# Shaping a nanobody against an extradiol dioxygenase

A proline juts from a helix, its rigid ring exposed among leucines, alanines and a few acidic side chains. This patch belongs to our target, an extradiol ring-cleavage dioxygenase from Alphaproteobacteria, and the binder facing it is a nanobody. All structures and outcomes described here come from computation, not from measurement.

The target sequence, which may be one domain of the enzyme: MEFDDQMRRYFGTDDLAAATPAALEAGVEHMLVDFGLEKDRARRFGMWSLLYMLGAAPDLDVAFKDPDDREAARNFMDMIARAAPEE

The starting nanobody: QVQLQESGGGLVQAGGSLRLSCTTSGFLGLLDIISWFRQAPGEEREFVGEIIRVTGSTRYADSVKGRFTISRDNAKNTFYLQMNSLKTEDTAVYYCARKNWRGWGSNSADGADPWGQGTQVTVSS

Structure prediction before any mutation:
Amino acid sequence: MEFDDQMRRYFGTDDLAAATPAALEAGVEHMLVDFGLEKDRARRFGMWSLLYMLGAAPDLDVAFKDPDDREAARNFMDMIARAAPEE
Amino acid sequence: QVQLQESGGGLVQAGGSLRLSCTTSGFLGLLDIISWFRQAPGEEREFVGEIIRVTGSTRYADSVKGRFTISRDNAKNTFYLQMNSLKTEDTAVYYCARKNWRGWGSNSADGADPWGQGTQVTVSS
Repeated sequence: MEFDDQMRRYFGTDDLAAATPAALEAGVEHMLVDFGLEKDRARRFGMWSLLYMLGAAPDLDVAFKDPDDREAARNFMDMIARAAPEE
Repeated sequence: QVQLQESGGGLVQAGGSLRLSCTTSGFLGLLDIISWFRQAPGEEREFVGEIIRVTGSTRYADSVKGRFTISRDNAKNTFYLQMNSLKTEDTAVYYCARKNWRGWGSNSADGADPWGQGTQVTVSS
């Protein structure tokens, strides 16, 4: 699921600049609930990645038990830091 | 992981204007908030105003509303505090700080981390 699809699912838009603060809060809370319930490894990583870009991701130790998943997440964080600023 | 640095402080006469900058480096989340606070000698840090990075939505303390404006530039690494119609009571060290998106609407400094080092604004009569 692409980030645009996830944004539309949880926020009703792929353009977050148009969202109200209340809609942003509700969408993040919904996404965090679904992340806690998601069992598929790849889908969990995709959801965590969007949450991270939003600034709302759980800590790596909470999000991932598998050390390989935590390493992949750290590599994603490093990639995003090198690509800043975005937009 | 994000670092913040204020600049643009100085001496200005009452009634004048000044623009402060908050330059960010490192990762800033799309929902993160950049908040401005100020601190006069012997006082606690006072909320001035804040902006949501992704939406550009702003809010202000009553004491500065209508005189101060927060914005960001197109490069998205820098946030501005435009201060107009300055008064001597605006004299303070001004800080920018990052807040978690859940903290929108709170005037408390407790939820802000990290902080910049501050820039002095002095308004003479």

Residues are numbered sequentially along each chain, without an antibody numbering scheme.

All three binding loops reach the target in the starting model. CDR1 lies against target Met53 and Leu54, forming hydrogen bonds from backbone to backbone. CDR2 meets target Leu16, Ala17 and the proline, Pro21. CDR3 covers target Glu25, Val28, Glu29 and Ala56. In each round, a script mutates the best design so far, and the variant is compared with that design.

## The CDR2 tip and the CDR3 aromatic

Round 1 combines p.Val54Ile + p.Thr55Gly + p.Lys99Gly. In CDR2, Val54 rests on target Leu16 and Thr55 on target Ala17, while Lys99 in CDR3 has no lasting contact. Computed binding goes down sharply, and the variant is dropped. It cannot be placed reliably on the target. The two glycines may loosen their loops, or isoleucine may crowd Leu16, but these effects cannot be separated.

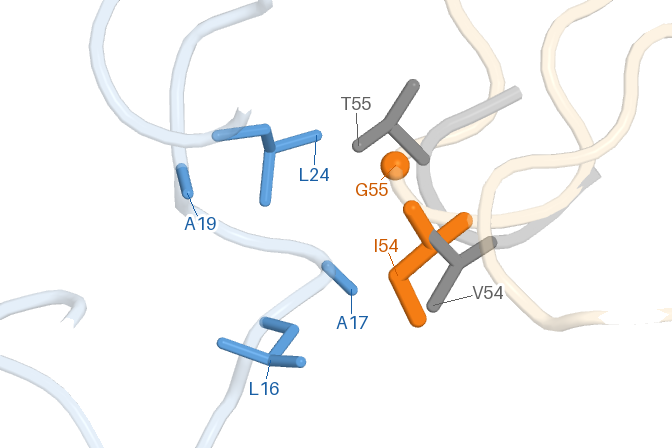
Binder p.Val54Ile + p.Thr55Gly, with old side chains in gray, new in orange, and target Leu16, Ala17, Ala19 and Leu24 in blue. The close-ups each come from a single predicted structure, whose polar contacts are dashed; some don't hold up in repeat predictions, and the text doesn't count them.

Round 2 tries p.Trp101Tyr in CDR3, where the tryptophan lies across target Glu25, Val28 and Ala56. The variant is a better predicted binder and becomes the best design so far. Tyrosine touches the same residues, and binder Leu30 gains a packing contact with target Met53. A smaller ring with a polar tip probably suits this partly acidic surface, and it may let CDR1 settle closer.

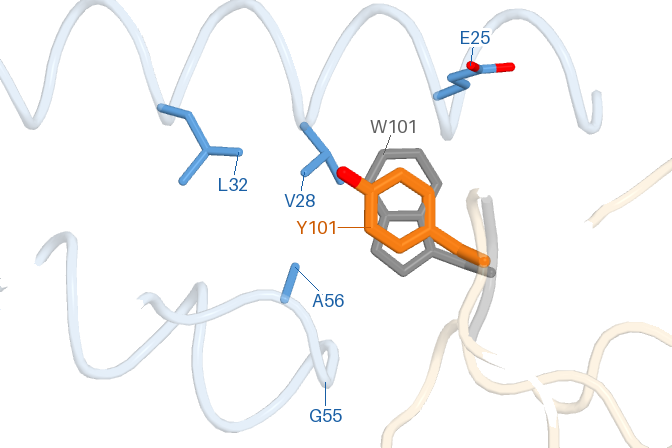
Binder p.Trp101Tyr with target Glu25, Val28, Leu32, Gly55 and Ala56.

## Around CDR1 and the outer face of CDR3

Round 3 makes p.Ala109Pro, at a CDR3 position with no persistent target contact. The mutation is predicted to be neutral and is not kept. Proline also stays clear of the target, and the loop seems to tolerate its stiffer backbone. Binder Leu30 loses its packing against target Met53, which suggests that this contact matters little.

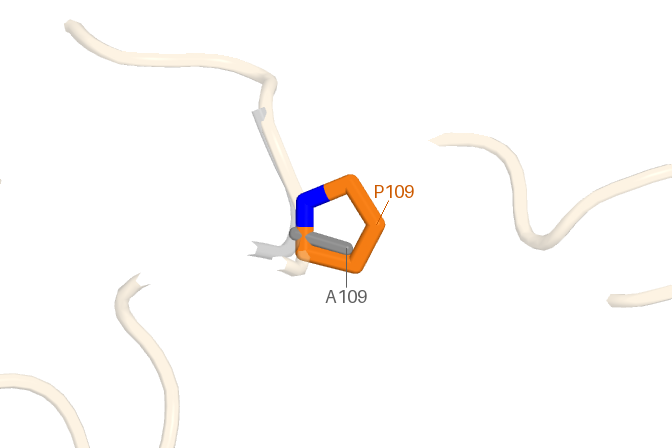
Binder p.Ala109Pro, with no target residue near enough to draw.

Round 4 brings p.Phe27Leu + p.Leu31Asn + p.Arg53Glu. In CDR1, Phe27 sits against target Tyr52, Met53 and Ile80, while Leu31 touches target Leu24 and Leu54 and shares a backbone hydrogen bond with the latter. Arg53 in CDR2 has no regular partner. This variant underperforms badly in silico and is discarded. No convincing complex emerges. Shrinking one hydrophobic side chain and making another polar plausibly undermines CDR1, though the charge reversal could contribute too.

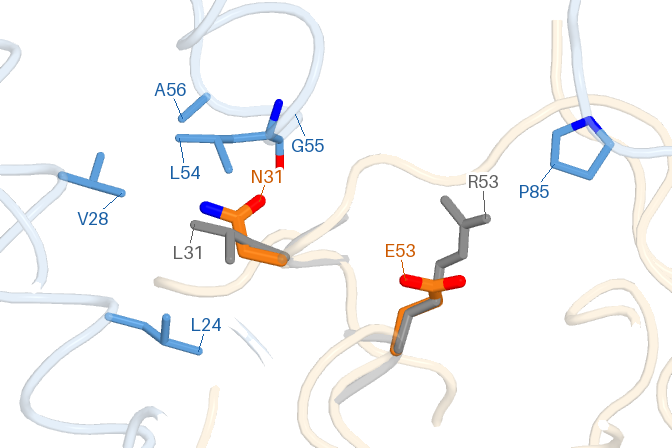
Binder p.Leu31Asn + p.Arg53Glu, overlaid on the earlier design's pose, with target Leu24, Val28, Leu54, Gly55, Ala56 and Pro85.

Round 5 tests p.Asp110Glu, lengthening a CDR3 side chain that does not engage the target. Computed binding holds about level, so aspartate stays. The glutamate carries the same charge and finds no partner either. Binder Tyr101 slips away from target Ala56 at no evident cost.

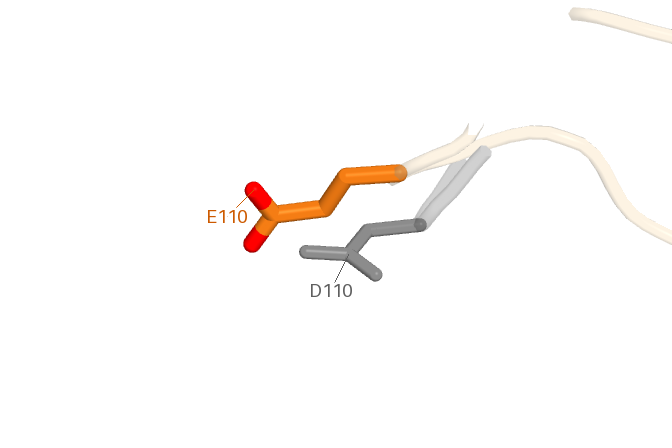
Binder p.Asp110Glu, with no target residue within drawing range.

## CDR2 beside target Ala17

Round 6 introduces p.Thr55Met, replacing the small polar residue that leans on target Ala17. It is predicted to diminish binding greatly and is rejected. The model offers no dependable placement from which to read new contacts. One possibility is that a long, nonpolar side chain fits poorly so close to the target's backbone.

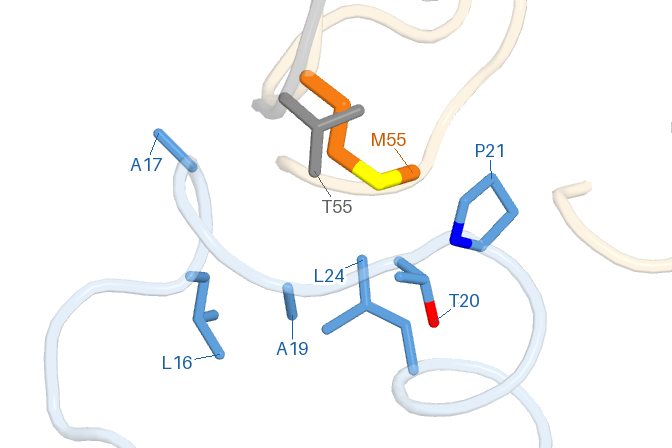
Binder p.Thr55Met with target Leu16, Ala17, Ala19, Thr20, Pro21 and Leu24.

Round 7 joins p.Arg53Lys + p.Thr55Asn + p.Asn100Ser. Binder Arg53 has no lasting contact, Thr55 touches target Ala17, and Asn100 in CDR3 only grazes target Gly55. Computed binding goes up, and all three mutations are carried forward.

Asn55 keeps the contact with Ala17 and adds a hydrogen bond to the backbone of target Ala19. Neither Lys53 nor Ser100 holds on to the target, and binder Leu30 gives up its packing against target Met53. The new hydrogen bond is an appealing explanation, but this round cannot assign credit to one mutation.

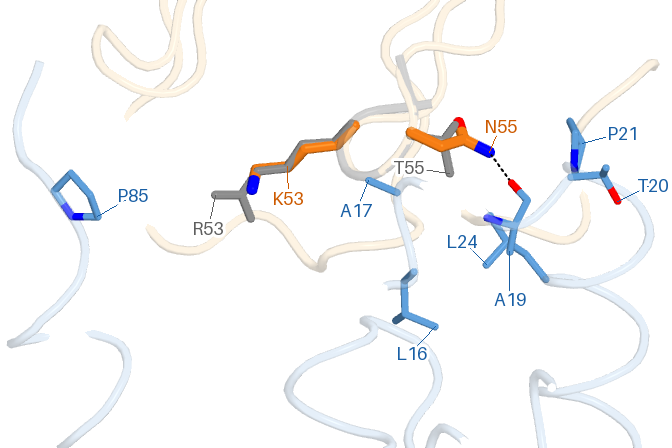
Binder p.Thr55Asn + p.Arg53Lys with target Leu16, Ala17, Ala19, Thr20, Pro21, Leu24 and Pro85.

## CDR3 and CDR1 along the acidic helix

Round 8 applies p.Asp110Glu to the updated design, where the aspartate still makes no stable contact. The predicted effect is again neutral, and the mutation is left out. Glutamate also remains off the interface, so the length of this acidic side chain appears unimportant.

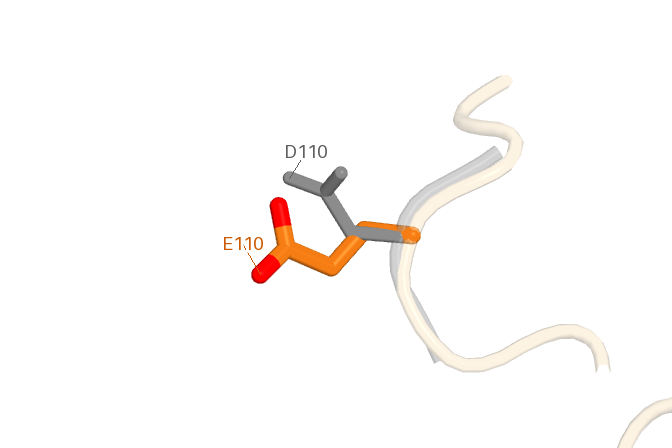
Binder p.Asp110Glu, too far from the target for any of its residues to appear.

Round 9 changes CDR3 with p.Tyr101Trp + p.Gly103Leu + p.Asn107Asp. In the best design so far, Tyr101 touches target Glu25, Val28, Glu29 and Ala56, and it hydrogen-bonds to Glu29. Binder Gly103 and Asn107 have no consistent contacts. The result is a poorer predicted binder, which is set aside.

Tryptophan retains the other contacts but loses Glu29, while Leu103 and Asp107 add none. Losing the tyrosine hydroxyl is a likely cause and agrees with round 2, although the other mutations may share the blame.

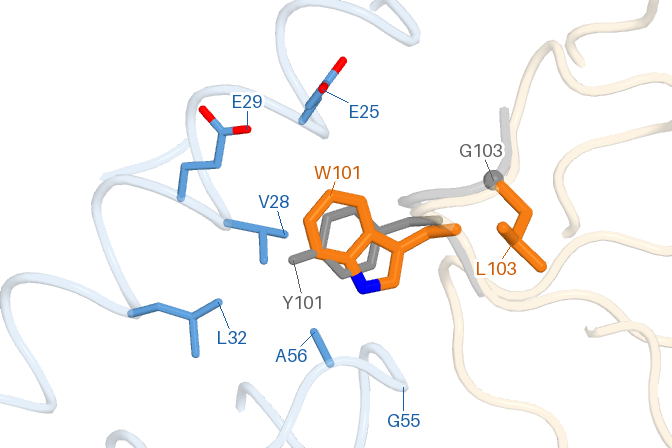
Binder p.Tyr101Trp + p.Gly103Leu with target Glu25, Val28, Glu29, Leu32, Gly55 and Ala56.

Round 10 spans two loops with p.Leu31Trp + p.Asp32Met + p.Arg102His. Binder Leu31 nestles among target Leu24, Val28 and Leu54, keeping its backbone bond to Leu54. Asp32 brushes target Leu54 and Gly55, and Arg102 forms a salt bridge with target Glu29. The combination is predicted to be strongly deleterious and goes no further. It yields no trustworthy bound structure. Tryptophan may overfill the leucine's space, and histidine, mostly uncharged at neutral pH, is a weak substitute in a salt bridge.

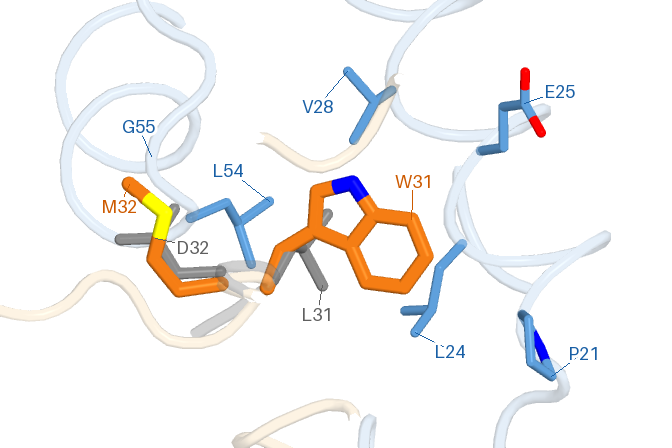
Binder p.Leu31Trp + p.Asp32Met with target Pro21, Leu24, Glu25, Val28, Leu54 and Gly55.

## The stretch from target Leu16 to Ala19

Round 11 makes p.Asn55Asp, at the residue that touches target Ala17 and bonds to the backbone of Ala19. Computed binding falls steeply, so asparagine stays. Aspartate still reaches Ala17, but the hydrogen bond disappears, as does a contact between binder Trp104 and target Pro21.

The two side chains have nearly the same shape, which points to chemistry as the cause. An amide can donate a hydrogen bond to a backbone carbonyl, whereas a carboxylate cannot and is costly to pull out of water.

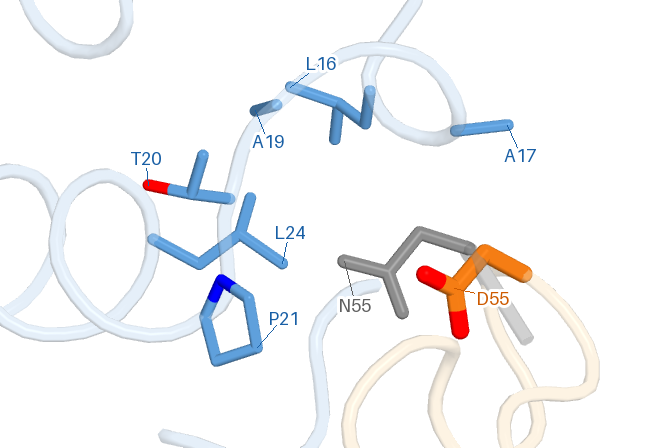
Binder p.Asn55Asp with target Leu16, Ala17, Ala19, Thr20, Pro21 and Leu24.

Round 12 moves next door with p.Val54Asn, where valine lies against target Leu16. The variant is a far poorer predicted binder and is dropped. Its position on the target is uncertain. A leucine side chain offers an amide nothing to bond with, so the mutation probably removes a hydrophobic contact without compensation.

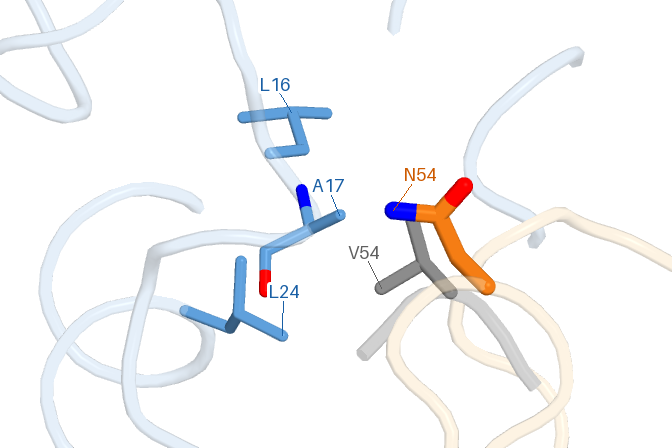
Binder p.Val54Asn with target Leu16, Ala17 and Leu24.

## The salt bridge and the CDR1 backbone

Round 13 tests p.Arg102His alone, replacing the arginine paired with target Glu29. It underperforms by a wide margin in silico and is not kept. Histidine makes no lasting target contact, and binder Tyr101 also loses its hydrogen bond to Glu29. Arginine's reach and charge may therefore do two jobs, attracting the glutamate and holding it in place for the tyrosine.

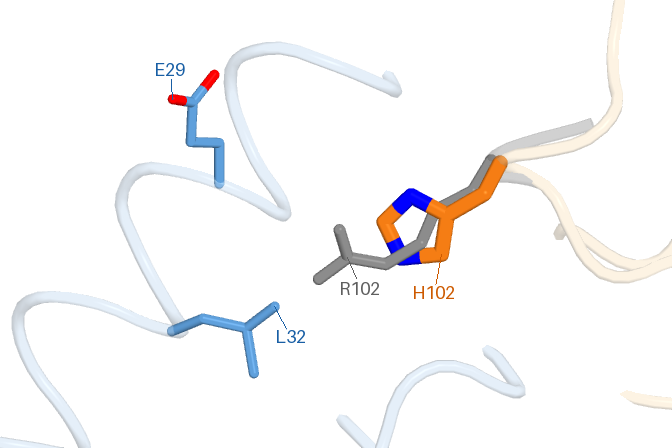
Binder p.Arg102His with target Glu29 and Leu32.

Round 14 turns to CDR1 with p.Gly29Leu. The glycine only skims target Met53, Leu54 and Gly55. Predicted binding drops heavily, and glycine is retained. No reliable complex is available to inspect. The position adjoins the backbone hydrogen bonds of binder Leu30 and Leu31, so a side chain could block their close approach or disfavor a bend that glycine allows.

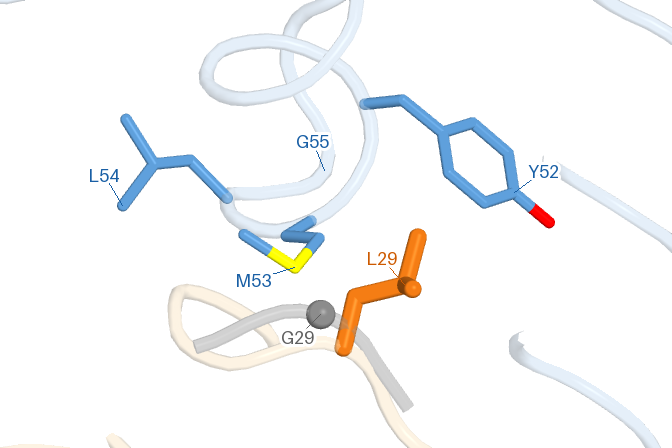
Binder p.Gly29Leu with target Tyr52, Met53, Leu54 and Gly55.

Round 15 tries p.Arg102Trp, putting an aromatic residue in place of the salt-bridge partner of target Glu29. The mutation is predicted to be highly deleterious and is rejected. The nanobody finds no well-defined seat on the target. Together with the histidine result, this suggests that a ring cannot replace a positive charge on a long, flexible chain.

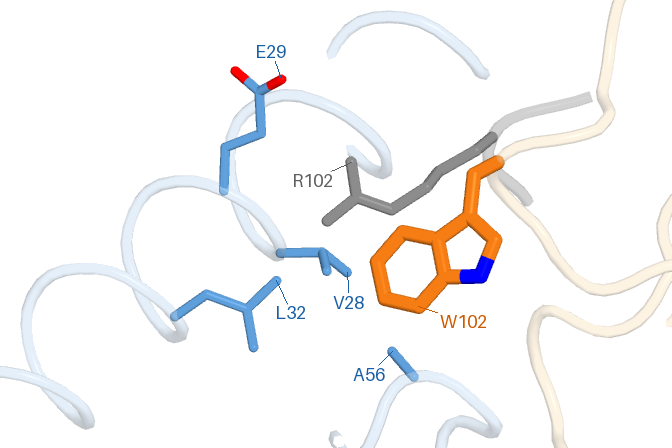
Binder p.Arg102Trp with target Val28, Glu29, Leu32 and Ala56.

## The surfaces at target Pro21 and Met53

Round 16 introduces p.Ile52Met in CDR2, where isoleucine meets target Pro21. It is predicted to boost binding, and the variant becomes the best design so far. Methionine touches the same proline, so the contacts alone do not explain the gain. Its flexible, unbranched chain may simply follow the ring more closely.

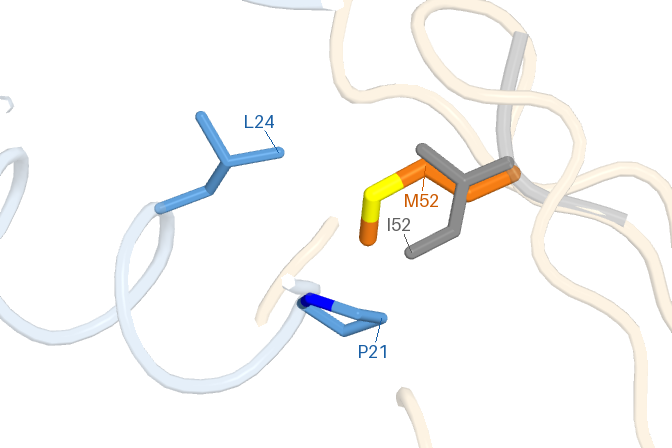
Binder p.Ile52Met with target Pro21 and Leu24.

Round 17 makes p.Phe27Trp, enlarging the CDR1 ring that rests on target Tyr52, Met53 and Ile80. Computed binding goes down a long way, so phenylalanine stays. Tryptophan keeps those neighbors and even adds a hydrogen bond to the backbone of target Met53. The contacts leave the loss unexplained, though fitting the larger ring might strain the loop.

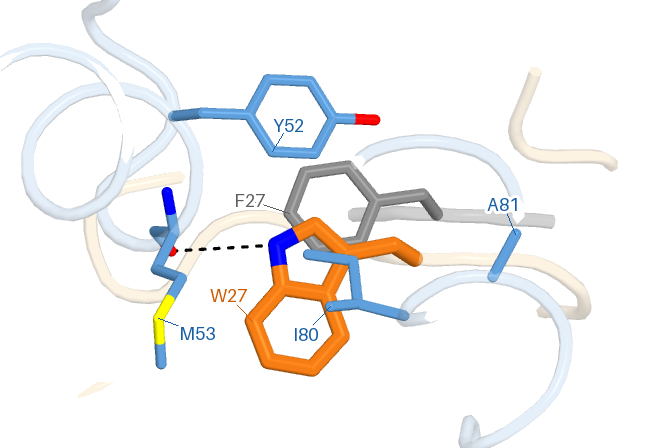
Binder p.Phe27Trp with target Tyr52, Met53, Ile80 and Ala81.

Round 18 tests p.Met52Phe, replacing the methionine that lies on target Pro21. This is a much poorer predicted binder, and methionine is kept. Phenylalanine touches Pro21 and also reaches target Leu24, but binder Ser57 and Trp104 both lose contact with the proline. The rigid ring seems to gain its place by displacing its neighbors.

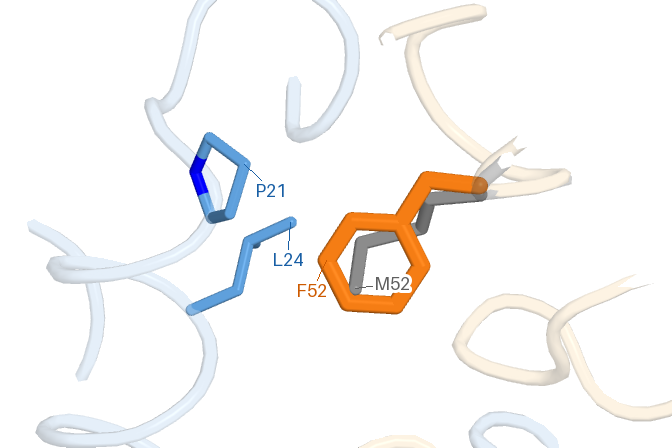
Binder p.Met52Phe with target Pro21 and Leu24.

## The whole interface

The best design overall comes from round 16 and carries p.Ile52Met + p.Arg53Lys + p.Thr55Asn + p.Asn100Ser + p.Trp101Tyr. It is a far better predicted binder than the starting nanobody, although its interface is modelled with only moderate confidence.

Its sequence: QVQLQESGGGLVQAGGSLRLSCTTSGFLGLLDIISWFRQAPGEEREFVGEIMKVNGSTRYADSVKGRFTISRDNAKNTFYLQMNSLKTEDTAVYYCARKSYRGWGSNSADGADPWGQGTQVTVSS

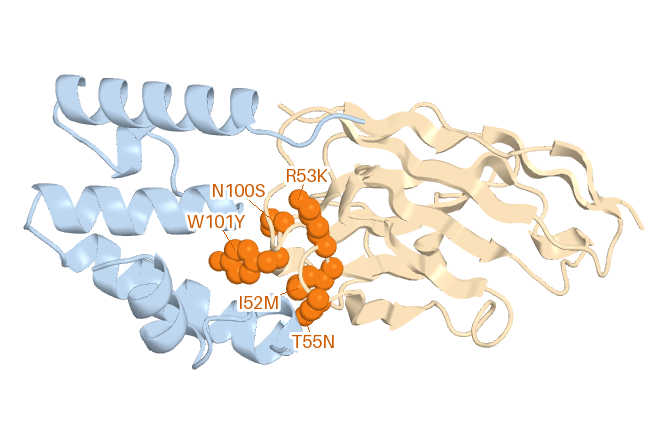
The final complex, with the target in pale blue, the binder in pale orange, and side chains that differ from the start as orange spheres.

In CDR1, the predictions favor keeping the original fit: phenylalanine at 27 against target Tyr52, Met53 and Ile80, glycine at 29, and leucines at 30 and 31 whose backbones pair with the target's. Extra bulk at 27 or 29 is disfavored. The case for the leucines is less direct, since Leu31 changes only alongside other residues and Leu30 is untested.

In CDR2, they favor a flexible hydrophobic residue at 52, with methionine leaving room for binder Ser57 and Trp104 around target Pro21. Position 54 suits a small nonpolar side chain facing target Leu16, and 55 a compact, neutral hydrogen-bond donor near the backbone of target Ala19. Phenylalanine at 52, asparagine at 54, and methionine or aspartate at 55 all lower computed binding.

In CDR3, they favor tyrosine at 101 and arginine at 102, both engaging target Glu29, while the changes tried at 109 and 110 make little difference. Across the site, the predictions argue against giving up that salt bridge, or forcing in a larger ring merely because it adds a contact.